An arginine projects from a helix of the target, an HNH domain-containing protein, at a site that mixes charged side chains with leucine, isoleucine and methionine. The binder is a nanobody that meets this site with all three of its binding loops, CDR1 to CDR3. All structures and binding outcomes are computed rather than measured.

Target sequence: MSENSGLAIPKPQWKKKRKRHKQSILNTARGTCFLCARLHNDLREKYTEEHHIIFGSGQRDISEAEGLKVDLCLDHHRAGPEAVHNNQEMRELLCRIVQEEYEKSHTREEWMDISRKNYLE

Starting nanobody: EVQLVESGGGLVQPGGSLRLSCAASGFLFMIYDMYWVRQAPGKGLEWVSEIKFGSGPVKYPDSVKGRFTISRDNAKNTLYLQMNSLRPEDTAVYYCAKSLYVTSPGPELYRGQGTLVTVSS

Co-folded model of the target and the binder:
Amino acid sequence: MSENSGLAIPKPQWKKKRKRHKQSILNTARGTCFLCARLHNDLREKYTEEHHIIFGSGQRDISEAEGLKVDLCLDHHRAGPEAVHNNQEMRELLCRIVQEEYEKSHTREEWMDISRKNYLE
Amino acid sequence: EVQLVESGGGLVQPGGSLRLSCAASGFLFMIYDMYWVRQAPGKGLEWVSEIKFGSGPVKYPDSVKGRFTISRDNAKNTLYLQMNSLRPEDTAVYYCAKSLYVTSPGPELYRGQGTLVTVSS
Repeated sequence: MSENSGLAIPKPQWKKKRKRHKQSILNTARGTCFLCARLHNDLREKYTEEHHIIFGSGQRDISEAEGLKVDLCLDHHRAGPEAVHNNQEMRELLCRIVQEEYEKSHTREEWMDISRKNYLE
Repeated sequence: EVQLVESGGGLVQPGGSLRLSCAASGFLFMIYDMYWVRQAPGKGLEWVSEIKFGSGPVKYPDSVKGRFTISRDNAKNTLYLQMNSLRPEDTAVYYCAKSLYVTSPGPELYRGQGTLVTVSS
């Protein structure tokens, strides 16, 4: 096991954080589904999978590097009628949500450079 | 088929209160921004409130701020407008409306058939 950043110097130890990849910019309680919480006020602990919000060739790496990702239960990730894999509206909603959060600390131009699409007005 | 059915309109004296309801069906209600708009006799449509998807933020124009309250019950697919301190100039047909898209570009709305509110002595 072994893990970098925000801190320049000095350096690194063993017990590197599993979080060498960036944490999601959309904070949720550990073990909760982001969409269950946001849409249904359901904060129950569930099995979740990580979903990278921005799709396309090379864009998974961008989602990981910028933390454009959420934890989703199976019903919202792959298996249900509200699942992002089965529902373009749900994918677009997540893109809107993550763009809003990203732009709290970045410009619209920076968003367009990484995502190539504007989901806000 | 998207349906928005408004109810709760009627005749009320100035200073009175009414609560409008809107039953929604045919779409995932909880992921859409929802609106109340109104049309006074012989006038164009006027925006009177907005509630963003989920349990999102609300907005009002100055003409109704402090007097009107929009709310939503996502479990019942129902939108509400509580109108207090009603004035004769609030007389209008009130429409429940949803955005055409989950993302936020553009002002296009789908609206129901409306419910008449008359504020008169």

Numbering is sequential along each chain and follows no antibody scheme. Initially, nanobody Met30, Ile31 and Phe53 cover the hydrophobic patch around target Leu39 and Leu93. Nanobody Tyr32 hydrogen-bonds to target Glu89, and nanobody Asp33 forms a salt bridge with the projecting Arg96.

Introduced into the starting design, methionine 30 to isoleucine and phenylalanine 53 to tyrosine produce a predicted gain in binding. In CDR2, Tyr53 keeps the ring's contacts with target Arg38, Leu39, Leu93, Arg96 and Ile97 and adds a hydrogen bond to Arg38. In CDR1, Ile30 stays against target Leu39 and His40 but leaves Glu82 to nanobody Leu28. The new hydroxyl plausibly helps, although neither substitution is tested alone. This mutant becomes the current lead.

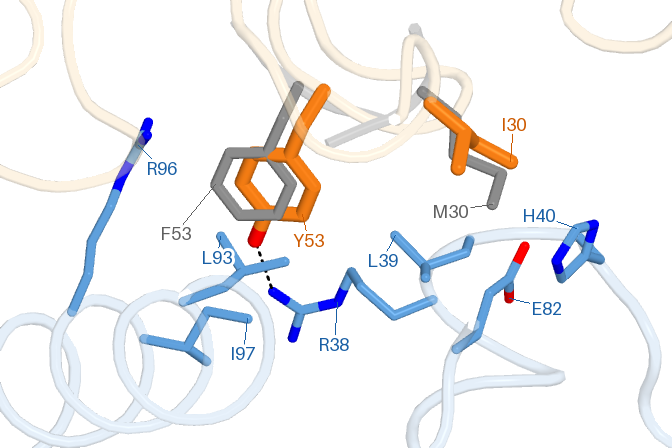
Methionine 30 to isoleucine and phenylalanine 53 to tyrosine near target Arg38, Leu39 and His40, with old side chains gray, new ones orange and target residues blue. Only one of the repeated predictions is pictured each time, with dashes for its possible hydrogen bonds; a bond that most other predictions lack is treated as absent in the text.

For predicted binding, combining tyrosine 53 to phenylalanine, tyrosine 101 to histidine and valine 102 to proline is harmful. Phe53 lacks the hydrogen bond to target Arg38, and nanobody Ser55 loses one to target Asn41. In CDR3, Pro102 retains target Glu89 and Arg96 but gives up Glu92, while position 101 makes no stable contact either way. The lost hydrogen bonds may account for the decline.

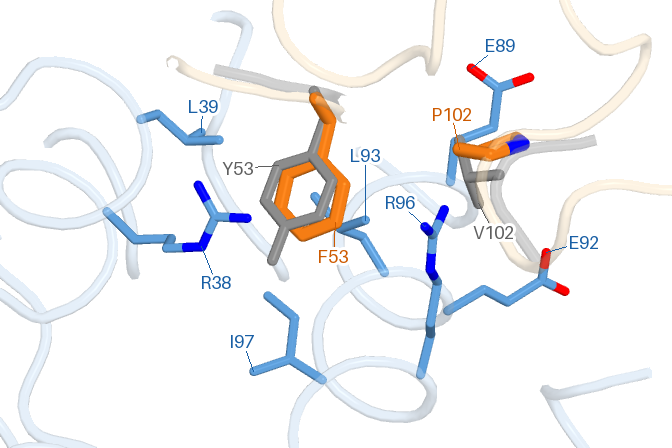
Tyrosine 53 to phenylalanine and valine 102 to proline, with target Arg38, Glu89 and Glu92.

Against the current lead, the mutant with valine 102 to proline and serine 104 to glutamine loses on predicted affinity. Ser104 hydrogen-bonds to the backbone of target Tyr119 and Glu121, whereas Gln104 only grazes Glu121. Pro102 again gives up target Glu92, and nanobody Tyr53 parts from target Arg96. A looser hold on the target's C-terminal end may contribute.

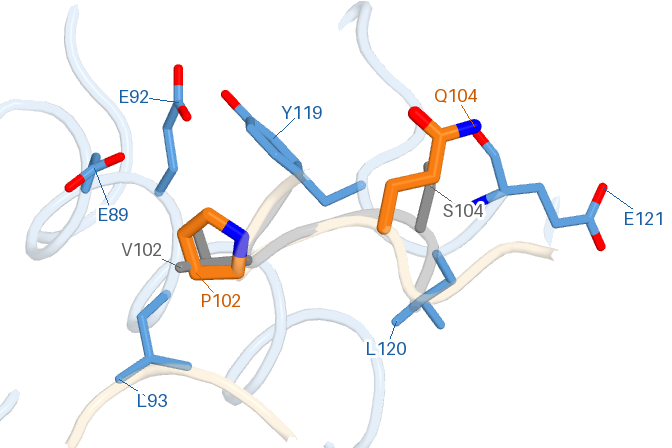
Valine 102 to proline and serine 104 to glutamine, with target Glu92, Tyr119 and Glu121.

When serine 55 to asparagine and proline 57 to glutamate are put into CDR2, predicted affinity holds about level. Asn55 trades serine's hydrogen bond to target Asn41 for faint contacts with Leu39, His40 and Asn41, and neither residue at position 57 engages the target steadily. That bond appears dispensable here, and the current lead is retained.

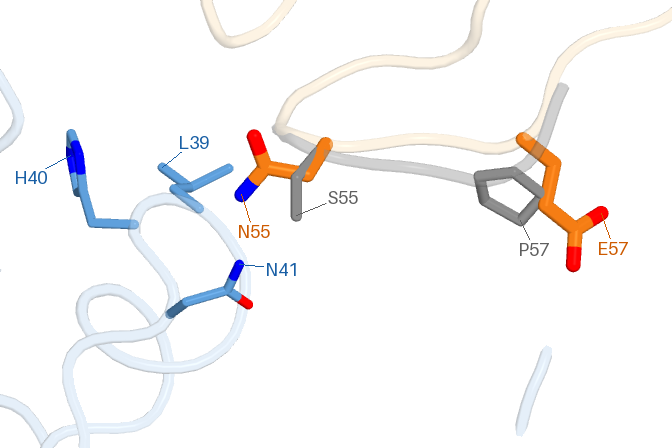
Serine 55 to asparagine and proline 57 to glutamate, with target Leu39, His40 and Asn41.

In modelled binding, the mutant with leucine 28 to valine and tyrosine 53 to arginine is severely impaired. No reliable complex emerges, so its contacts are unknown. Valine shortens a side chain that rests on target Glu82, and arginine would bring a positive charge near target Arg38 and Arg96, where repulsion is likely.

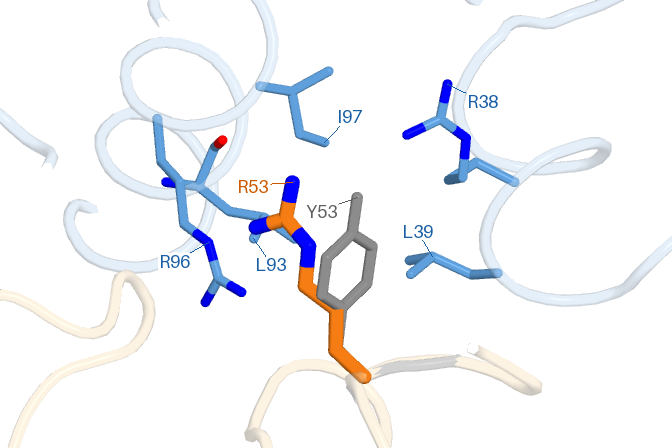
Tyrosine 53 to arginine, laid onto the current lead's pose near target Arg38 and Arg96.

Introduced into the current lead, aspartate 33 to tryptophan and valine 102 to glutamine produce a large predicted loss in binding. The mutant cannot be placed with confidence. Bulky tryptophan cannot form the salt bridge to target Arg96, and glutamine is longer and more polar than the valine lying against target Glu89 and Glu92. Poor fit at either position could be responsible.

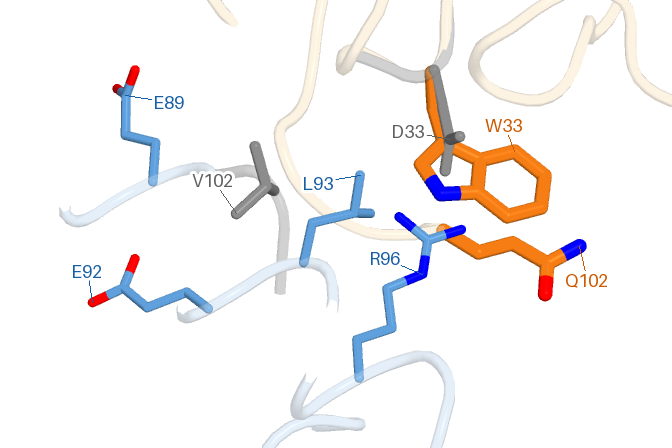
Aspartate 33 to tryptophan and valine 102 to glutamine, laid onto the current lead's pose near target Glu89, Glu92 and Arg96.

For predicted binding, combining aspartate 33 to asparagine, tyrosine 53 to phenylalanine and serine 104 to proline is very harmful. The binding mode becomes uncertain. These substitutions remove, respectively, the charge facing target Arg96, the hydroxyl facing Arg38 and a backbone NH that may pair with Tyr119. Earlier designs dock with Phe53, which suggests that it is not the sole cause.

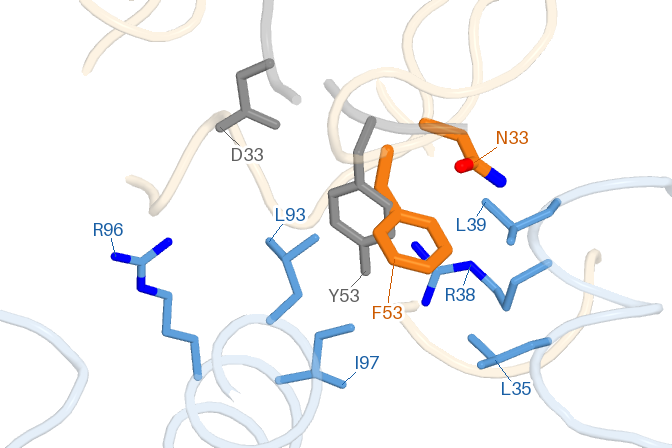
Aspartate 33 to asparagine and tyrosine 53 to phenylalanine, with target Arg38, Leu39 and Arg96.

Against the current lead, the mutant with tyrosine 32 to glutamine and serine 104 to aspartate loses on computed affinity. Gln32 merely brushes target Glu89, which tyrosine both lies against and hydrogen-bonds to. Asp104 loses serine's bonds to target Tyr119 and Glu121. As glutamine does the same there, charge repulsion need not be the reason.

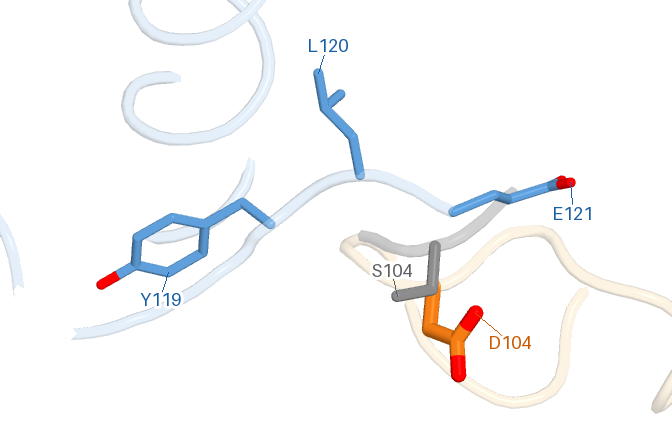
Serine 104 to aspartate, with target Tyr119, Leu120 and Glu121.

When isoleucine 31 to valine, tyrosine 101 to histidine and threonine 103 to glycine enter the nanobody, predicted affinity rises. Val31 keeps its hold on target Glu89, Met90 and Leu93, and His101 grazes target Glu121. Gly103 exchanges threonine's packing against target Glu92 and Tyr119 for a backbone hydrogen bond to Arg96. Nanobody Leu28 moves from target Glu82 to Asn87 and Glu89, gaining a backbone hydrogen bond to the latter. Target Arg96 loses both its salt bridge with nanobody Asp33 and its unfavorable closeness to nanobody Lys52. The smaller side chains may together let the loops settle differently, and all three are carried forward.

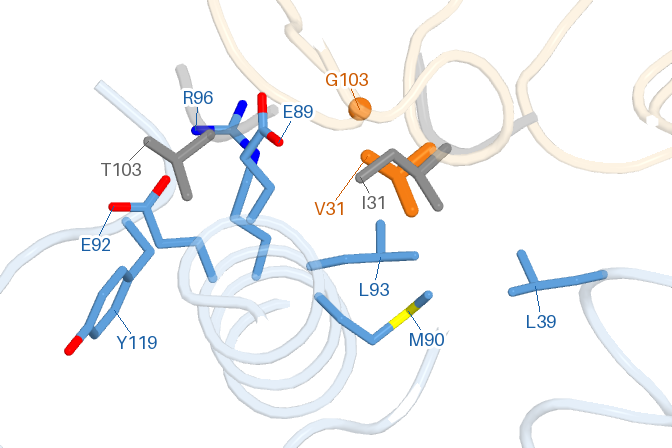
Isoleucine 31 to valine and threonine 103 to glycine, with target Met90, Leu93, Arg96 and Tyr119.

In modelled binding, the mutant with phenylalanine 27 to tyrosine and tyrosine 53 to lysine is greatly impaired. It has no dependable pose. Phe27 in CDR1 only skims target Glu89, so suspicion falls on Lys53, which, like arginine, replaces a well-packed ring with a positive charge beside target Arg38.

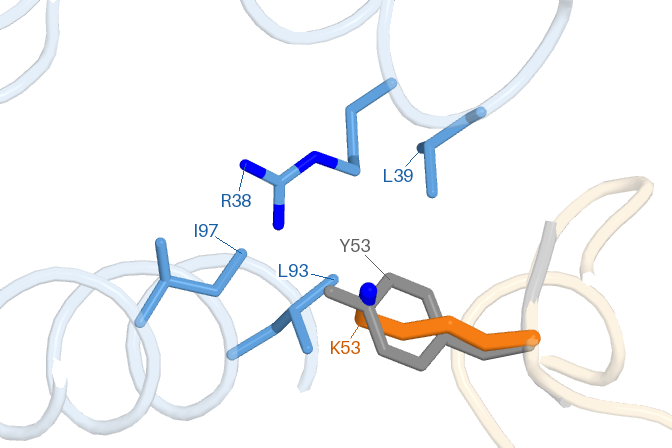
Tyrosine 53 to lysine, laid onto the current lead's pose near target Arg38, Leu39 and Leu93.

Introduced into the current lead, valine 31 to methionine and tyrosine 32 to asparagine produce a steep loss in predicted binding. Without a trustworthy complex, the cause can only be inferred. Methionine may crowd valine's place against target Glu89, Met90 and Leu93, and asparagine is probably too short to reproduce tyrosine's grip on Glu89.

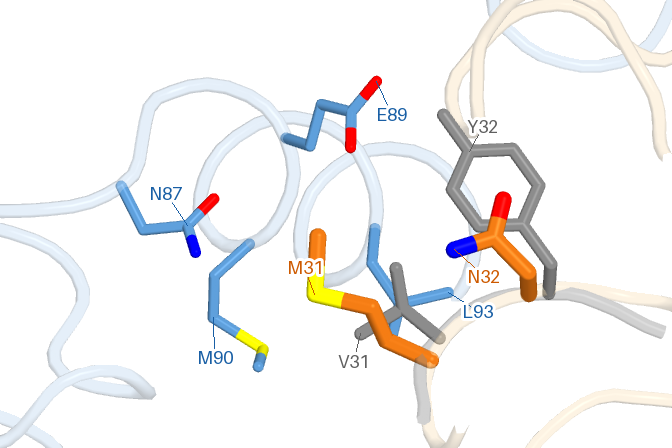
Valine 31 to methionine and tyrosine 32 to asparagine, with target Glu89, Met90 and Leu93.

For computed binding, pairing leucine 28 to lysine with valine 102 to glutamine is highly damaging. Again no credible pose results. In the current lead, Leu28 lies against target Asn87, Glu89 and Met90, and Val102 against target Glu89, Glu92 and Leu93. Despite its acidic residues, this surface seems to favor nonpolar packing at one or both positions.

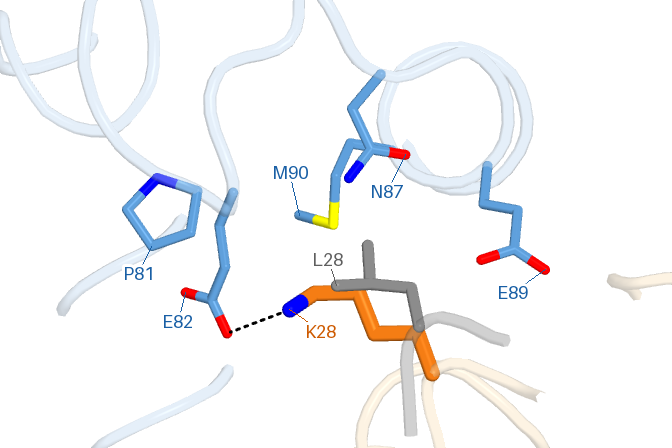
Leucine 28 to lysine, with target Asn87, Glu89 and Met90.

Against the current lead, the mutant with tyrosine 53 to tryptophan and serine 55 to asparagine loses on predicted affinity. Trp53 extends the ring's packing to target Ile97 but forfeits the hydrogen bond to Arg38. Asn55 loses the backbone hydrogen bond that serine now makes with target Leu39. Because Asn55 is tolerated in an earlier mutant, tryptophan is the likelier cause, though the background differs.

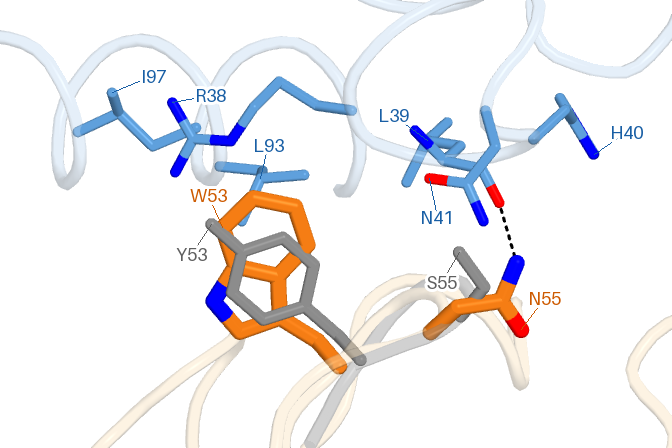
Tyrosine 53 to tryptophan and serine 55 to asparagine, with target Arg38, Leu39, Asn41 and Ile97.

When valine 102 to proline and proline 105 to arginine are put into CDR3, predicted affinity rises. Pro102 matches valine's packing against target Glu89, Glu92 and Leu93. Arg105 finds no steady partner, where proline grazes target Arg96, and nanobody His101 gains a hydrogen bond to target Glu92. Pro102 also appears in two weaker mutants, so its effect may depend on the surrounding loop or be masked there by other substitutions. This mutant becomes the current lead.

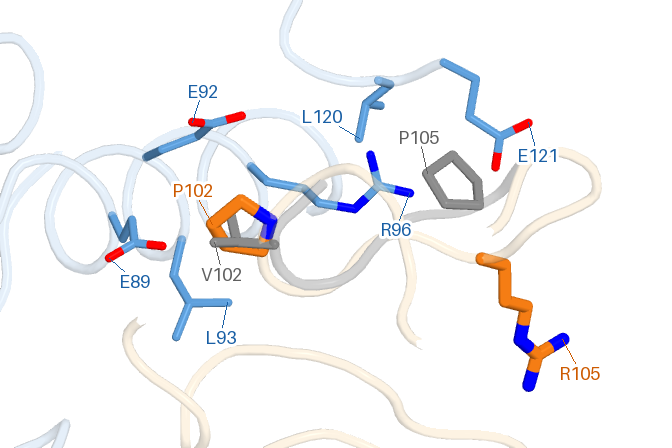
Valine 102 to proline and proline 105 to arginine, with target Glu89, Glu92, Leu93 and Arg96.

In modelled binding, the mutant with tyrosine 53 to tryptophan, glycine 103 to serine and serine 104 to arginine is impaired. Trp53 again lacks the bond to target Arg38, nanobody Ser55 loses its bonds to target Leu39 and Asn41, and nanobody Ile30 leaves target Glu82. Ser103 reaches target Tyr119, Arg104 pairs its backbone with target Glu121, and nanobody Asp33 regains its salt bridge. However, nanobody Lys52 and Arg105 approach the like charges of target Arg96 and Lys117, respectively. The new contacts apparently fail to offset these costs.

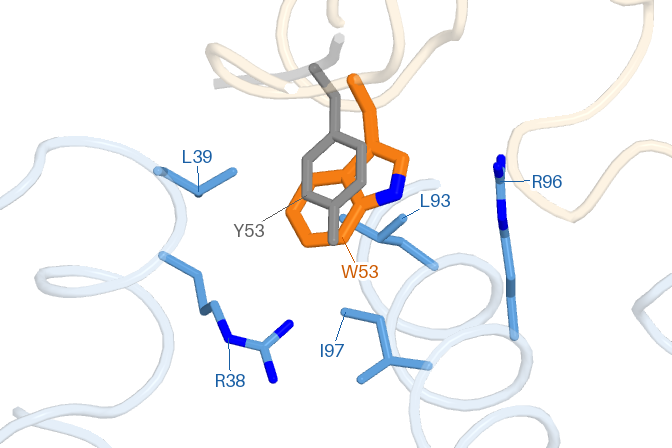
Tyrosine 53 to tryptophan, with target Arg38, Leu39, Leu93 and Ile97.

The best design overall carries Ile30, Val31, Tyr53, His101, Pro102, Gly103 and Arg105. Its interface is modelled with confidence, and it is predicted to bind far better than the starting nanobody.

Final sequence: EVQLVESGGGLVQPGGSLRLSCAASGFLFIVYDMYWVRQAPGKGLEWVSEIKYGSGPVKYPDSVKGRFTISRDNAKNTLYLQMNSLRPEDTAVYYCAKSLHPGSRGPELYRGQGTLVTVSS

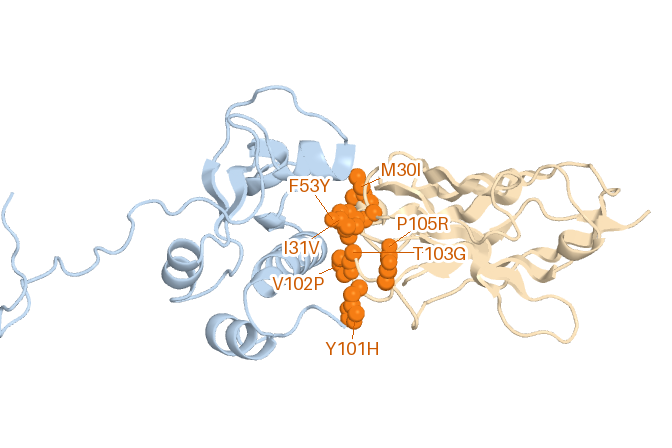
The final complex, with the target pale blue, the nanobody pale orange and side chains that differ from the start as orange spheres.

The predictions favor a binder with tyrosine at position 53, covering target Leu39, Leu93 and Ile97 while hydrogen-bonding to Arg38. Around the target helix bearing Glu89, Met90 and Leu93, they favor modest nonpolar side chains: Leu28, Val31 and, in a suitable loop, Pro102. Nanobody Tyr32 and His101 supply hydrogen bonds to target Glu89 and Glu92, and nanobody Ile30 and Ser55 hold the edge around target Leu39. The salt bridge to target Arg96 appears optional.

The predictions argue against positive charge or other aromatic rings at position 53, amides in place of Tyr32, lysine at 28, methionine at 31 and glutamine at 102. Since every mutant carries several substitutions, each of these preferences remains an inference.